Scientist: What surface of the target does the binder cover?

Colleague: A mostly helical face of a DUF2564 family protein from Bacillaceae, formed by two helical stretches and the loop joining them. The binder is a nanobody. Every structure and binding outcome here is a prediction, with no affinity measurement behind it.

Scientist: I have both sequences, numbered sequentially rather than by an antibody scheme.

Target: MTRPSEERYGYNELKQVEMAIKSAEHMVGQATRSMDEGQLQAATQALEDAKKQYYDAFSHQTGVDQAFFEFSSELIDKLSHQLDEARD

Starting nanobody: DVQLVESGGGLVQAGGSLGLSCAASGTLFSLSAMGWYRQAPGKQREMVATSFPAGFTYYADSAKGRFTISRDNAKNTVYLQMNSLKPEDTAVYYCNYLPLPDGRSAEHYWGQGTQVTVSS

The predicted pose of the binder on its target:
């Protein structure tokens, strides 16, 4: 029997944010190359999910990971601008 | 000594617009999350919009498409432009400052609030 997700080693809130950003980055790259409307919509949703997870992690913070939050914020902003320019 | 001073609240008719501002002092403004929360009578305080250090923004579903948060780092001021206002937007609006994480408990800092009343 597969154990419940709370027993998966290595996952935490910051790793979830990192994975969401990585997924958004991949989807934005694909969408901006193809300019396919379906891919652009999927990239938009992925980026919104990453923003939500970033907000939640930032609001819950008790750690010393300033560099992660600074880097992640800059990357999310860059991806947002890329999508905005593509959807002109 | 953190101080947050909101202004711009008032009475407006449904469908109207209102702009709020919050002047911050004693903060590391450009390195911090700045945002707007609101609290209606008998309800819990809820996030409306948050601006993060790199300038990306995050909105509650109730605010998307109608409200716009922006910041001016030179003036240490955060703004909330509210359009297409509805009676359910009636609340006290609070400016919020949340410093960049430093390994200690996260602490929200709050202004005194500004009343927004939307009449039909």

How do they meet?

Colleague: The nanobody's CDR2 lies across target K51, Y54, Y55, F58 and the stretch from S73 to D77, while CDR3 reaches toward Q61 and Q66. In the framework, Y37 hydrogen-bonds to target Y55, and K64 forms a salt bridge with target E48.

Scientist: The first trial is A54T+F56Y+P101K+G103L. How does it fare?

Colleague: It is predicted to bind far worse, with no reliable placement on the target. In the starting design, binder A54 rests against target S73 and E74, F56 lies between the helices, P101 meets F58, Q61 and F69, and G103 grazes the loop. Added bulk or polarity could upset any of these fits, so no single mutation can be blamed.

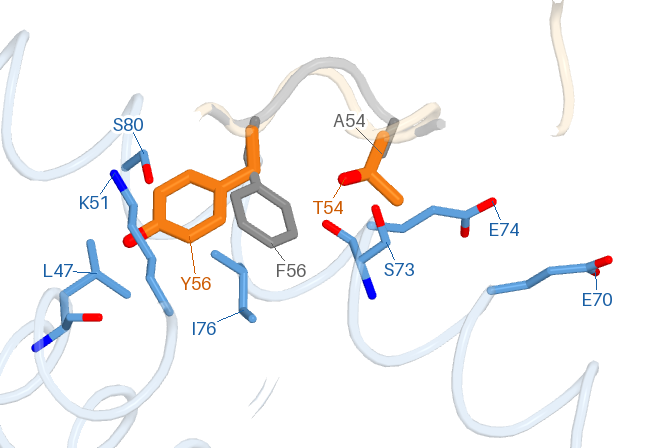
F56Y and A54T on the earlier pose near target K51, S73, E74 and I76, with old side chains gray, new ones orange and target residues blue. Throughout, dashed lines are the polar contacts of just the one model drawn; the description keeps to bonds found in a majority of the models.

Scientist: What about A33M+F56H+L100T+P101S?

Colleague: Predicted binding is much weaker, and the complex is too uncertain to read. Binder A33, L100 and P101 all touch target F58 in the starting design, while F56 meets Y54 and I76. Three of the replacements are more polar, which plausibly suits these oily contacts poorly, though their effects can't be separated.

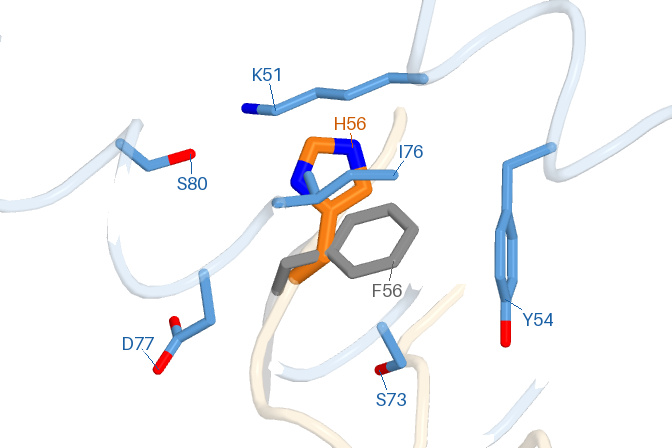
F56H laid onto the earlier pose, among target K51, Y54, S73, I76 and D77.

Scientist: And A54S alone, in CDR2?

Colleague: The predicted effect is strongly negative, and no dependable pose remains. Alanine's hydrogen bond to target S73 comes from its backbone, so serine could in principle keep it. I infer that the spot against S73 and E74 favors a small nonpolar group, perhaps because a hydroxyl would lose water there without finding a good partner.

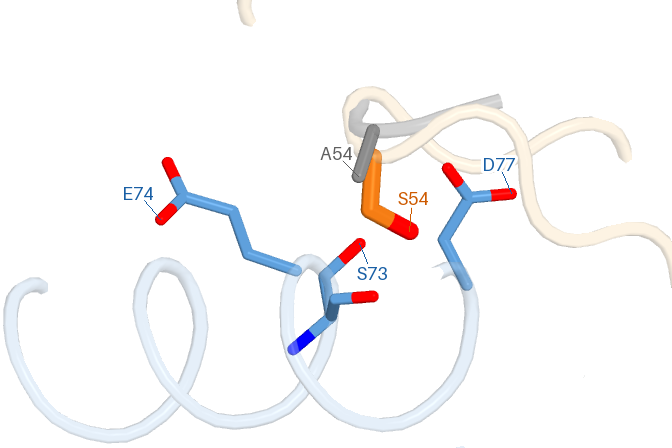
A54S laid onto the earlier pose, beside target S73, E74 and D77.

Scientist: Then A54S+A106P?

Colleague: That pair is far inferior by the score and has no trustworthy placement. Binder A106, in CDR3, originally touches target Q61. Since A54S does comparable damage alone, this says little about the proline.

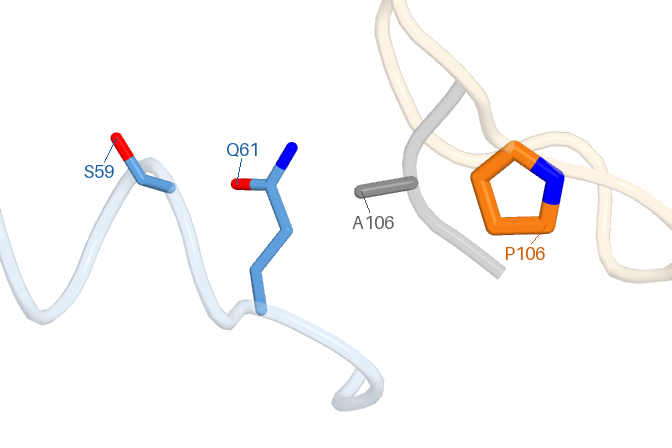
A106P laid onto the earlier pose, near target S59 and Q61.

Scientist: What happens with Y58I in CDR2?

Colleague: It is predicted to bind worse, so the starting design remains the running best. Isoleucine touches the same target residues as tyrosine: K51, K52 and Y55. The partners therefore don't explain the drop, although a flat ring may cover the lysine stems and neighboring tyrosine better than a short, branched chain.

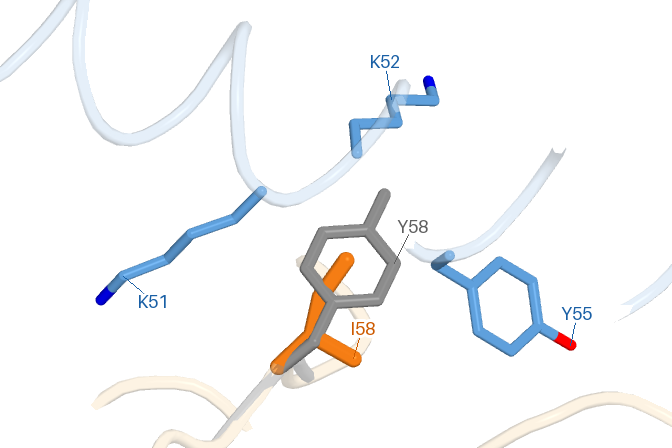
Y58I with target K51, K52 and Y55.

Scientist: How does S30R+S32N+S105P+A106P compare?

Colleague: Predicted binding is stronger, and all four mutations carry forward into a new running best. In CDR1, S30 has no steady partner, whereas R30 forms a salt bridge with target E70. N32 only brushes F58. In CDR3, position 105 stays clear of the target, and P106 keeps alanine's contact with Q61.

Elsewhere, binder L31 takes over from L100 against E70, L100 replaces P101 against F69, and P101 also leaves F58. The T57 backbone gains a hydrogen bond to target K51. The charge pair and a proline-stiffened loop are both plausible contributors, but neither is isolated.

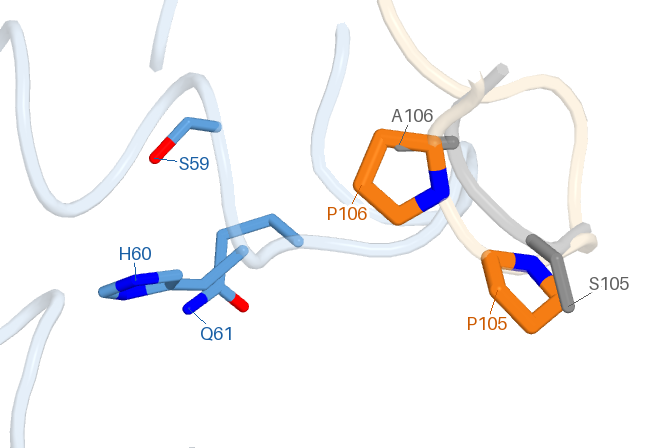
A106P and S105P near target S59, H60 and Q61.

Scientist: What does R30N+A33P+Y58E+P99V do?

Colleague: It is predicted to bind far worse than the running best, without a credible pose. Asparagine can't reproduce the salt bridge from R30 to target E70, and glutamate removes the ring lying against K51, K52 and Y55. Binder A33 and P99 both sit by target F58, and exchanging prolines could reshape their loops. Several causes are possible.

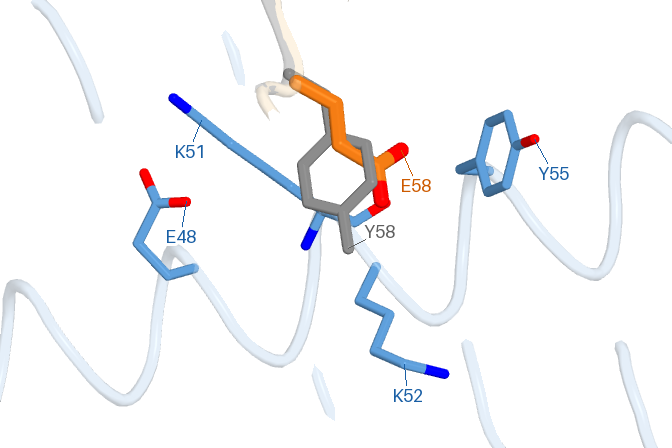
Y58E laid onto the earlier pose, near target E48, K51, K52 and Y55.

Scientist: And F56L+L100F?

Colleague: Predicted binding is about the same, so neither is kept. Leucine at 56 retains target K51, Y54, S73 and I76 but loses D77. The larger F100 holds F58, Q66 and F69 and adds Q61, G63 and D65. Binder G103 gains a backbone hydrogen bond to G63, while those from T57 to K51 and P101 to Q66 disappear. Gains and losses may cancel.

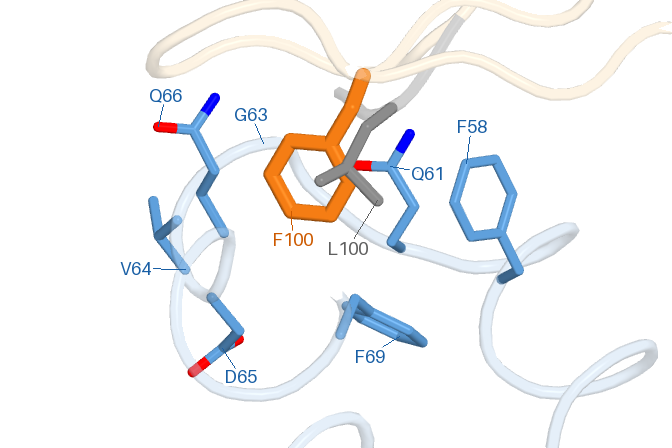
L100F among target F58, Q61, G63, D65, Q66 and F69.

Scientist: What does A54S do on the present running best?

Colleague: It is far inferior by the score, again lacking a dependable pose. Binder A54 still lies against target S73 and E74, so the apparent dislike of a hydroxyl there survives the changes in the other loops.

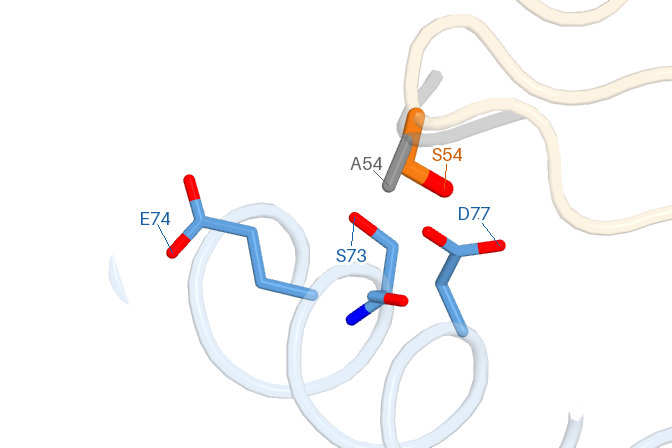
A54S laid onto the preceding design's pose, with target S73, E74 and D77.

Scientist: How about P99A in CDR3?

Colleague: The predicted effect is positive, and this becomes the running best. Proline only skims target F58, and alanine has no lasting target contact, so the benefit seems indirect. Binder R30 gains a hydrogen bond to Q66, L31 moves from E70 to F58, and L100 shifts from Q66 to G63, while P101 loses its backbone bond to Q66. Freeing the backbone from the proline ring may let the loops settle more comfortably.

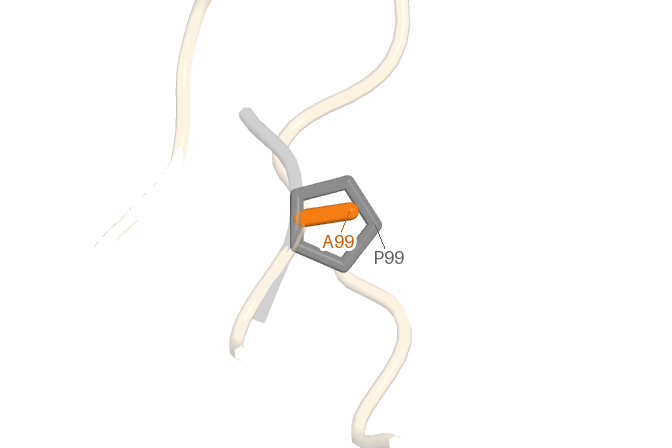
P99A, with no target residue close enough to be drawn.

Scientist: What comes of R30P+A33K+D102G+R104Y?

Colleague: Predicted binding is much weaker. P30 loses arginine's bonds to target E70 and Q66. K33 presses against Y55 and F58, where alanine only brushes F58, putting a charged side chain beside an aromatic patch. G102, like the aspartate, makes only glancing contact. The backbone hydrogen bonds from binder 103 and 104 to target G63 vanish, and Y104 merely grazes V64. New contacts with Y55, Q61 and T62 apparently don't compensate, though the blame can't be divided.

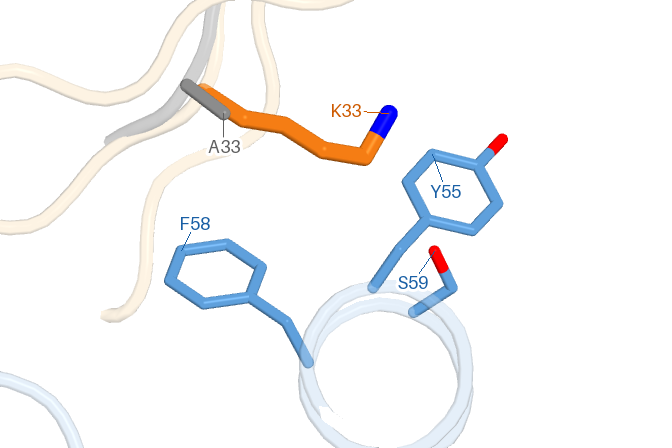
A33K beside target Y55, F58 and S59.

Scientist: And F56E+D102E?

Colleague: That is predicted to bind far worse, with no convincing placement. Binder D102 has only faint contact with target G63 and Q66, and glutamate keeps its charge. I suspect F56E more, because it swaps a ring next to Y54 and I76 for a negative charge near D77, but the pair doesn't prove it.

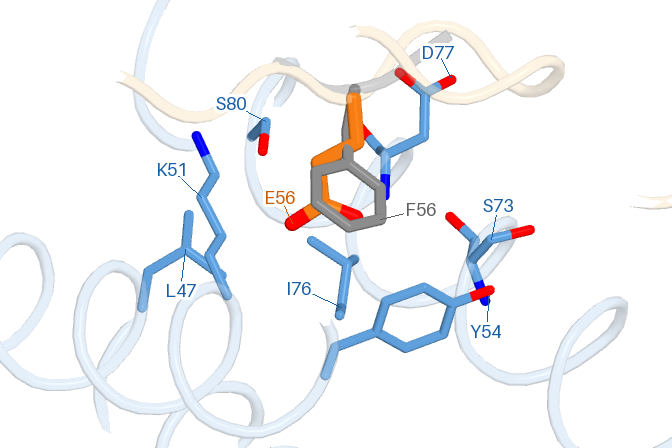
F56E laid onto the earlier pose, among target K51, Y54, I76 and D77.

Scientist: What about F56I+P105T?

Colleague: The predicted effect is strongly negative. I56 keeps target K51, Y54, S73 and I76 but loses D77, while T105, like proline, just skims T62. Binder R30 loses its bond to Q66, P53 leaves F58 and A54 leaves E74, although T50 and R104 gain contacts with Y55 and G63.

Leucine at 56 also loses D77, in a variant that holds level, so that loss is an incomplete explanation. Isoleucine's branching near the backbone, or a looser CDR3, might matter.

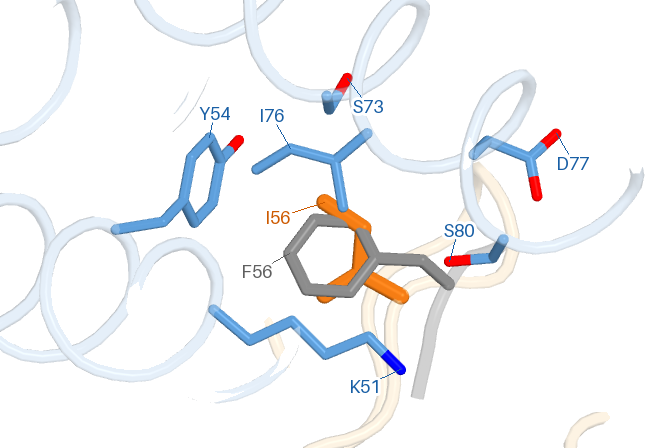
F56I among target K51, Y54, S73, I76 and D77.

Scientist: How does T50V+F56W fare?

Colleague: It is superior by the score, and both mutations join the running best. V50 sits firmly against target Y55, which threonine only grazes, with a methyl in place of the hydroxyl. W56 keeps contact with K51, Y54, I76 and D77, hydrogen-bonds to the side chain and backbone of S73, and bonds to D77 through its own backbone. Tryptophan offers both a broad ring and an NH donor, which seems apt for this partly polar groove.

Binder L31 regains E70, while M47 leaves Y55 and P53 leaves F58. Neither mutation can take sole credit.

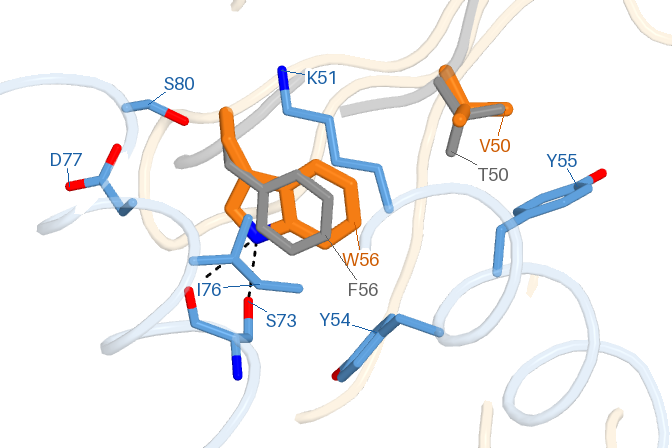
F56W and T50V with target K51, Y54, Y55, S73, I76 and D77.

Scientist: What does F52I do in CDR2?

Colleague: It is predicted to bind worse. Binder F52 nestles among target Y54, Y55 and F58, whereas isoleucine loses all three and only brushes S73. Binder A33 picks up Y55, but binder Y58 loses it. A smaller aliphatic chain apparently can't fill this aromatic cluster.

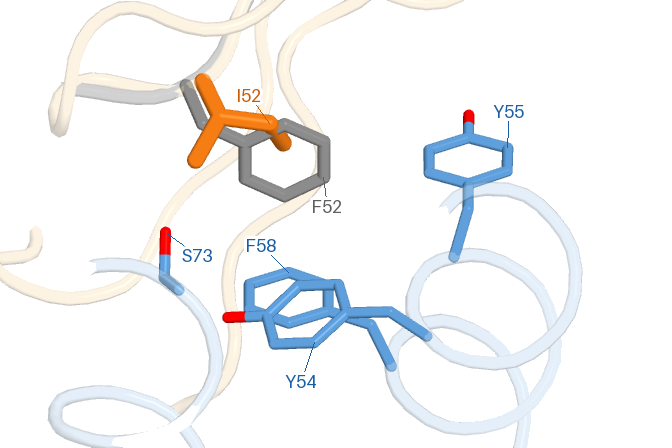
F52I near target Y54, Y55, F58 and S73.

Scientist: And F52Y?

Colleague: Predicted binding is far weaker, and the model finds no reliable pose. Tyrosine keeps the ring, but its hydroxyl may have no room or partner among target Y54, Y55 and F58. Together with the isoleucine result, this suggests a site closely matched to phenylalanine.

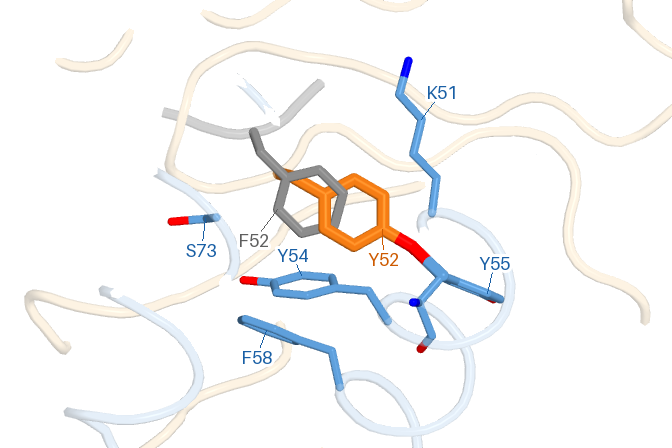
F52Y laid onto the earlier pose, among target Y54, Y55 and F58.

Scientist: Which design is best overall?

Colleague: The one carrying S30R+S32N+T50V+F56W+P99A+S105P+A106P. It is predicted to bind far better than the start, with a confidently modelled interface.

Its sequence is: DVQLVESGGGLVQAGGSLGLSCAASGTLFRLNAMGWYRQAPGKQREMVAVSFPAGWTYYADSAKGRFTISRDNAKNTVYLQMNSLKPEDTAVYYCNYLALPDGRPPEHYWGQGTQVTVSS

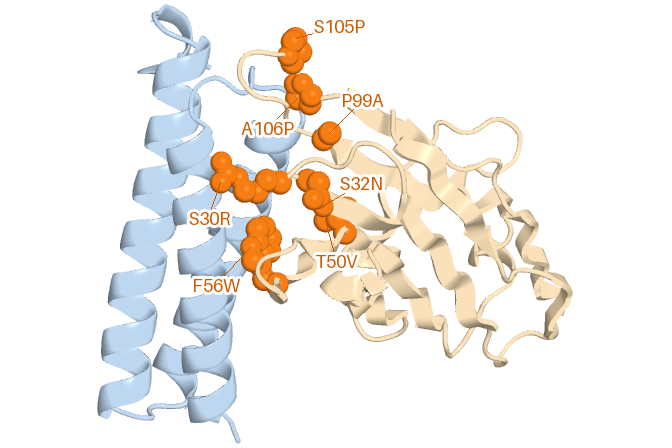
The whole final complex, with the target pale blue, the binder pale orange and side chains that differ from the start as orange spheres.

Scientist: So what does this target want from a binder?

Colleague: The predictions favor nonpolar cover over target Y54, Y55 and F58, with phenylalanine at binder 52, supported by L31, V50, L98 and L100. They prefer tyrosine to isoleucine at 58, against K51, K52 and Y55, and alanine at 54, against S73.

Judging from combined mutations, they also favor tryptophan at 56 for the groove by S73, I76 and D77, and arginine at 30 opposite E70. CDR3 does better with alanine than proline at 99, and in the best design follows the target loop with backbone bonds to G63 and prolines at 105 and 106. Framework Y37 and K64 keep their bonds to Y55 and E48, though neither is varied.

The clearest things to avoid are an added hydroxyl at 52 or 54 and losing the ring at 52 or 58. Acidic residues at 56 or 58, and giving up R30, also look unfavorable, but only on the evidence of combinations.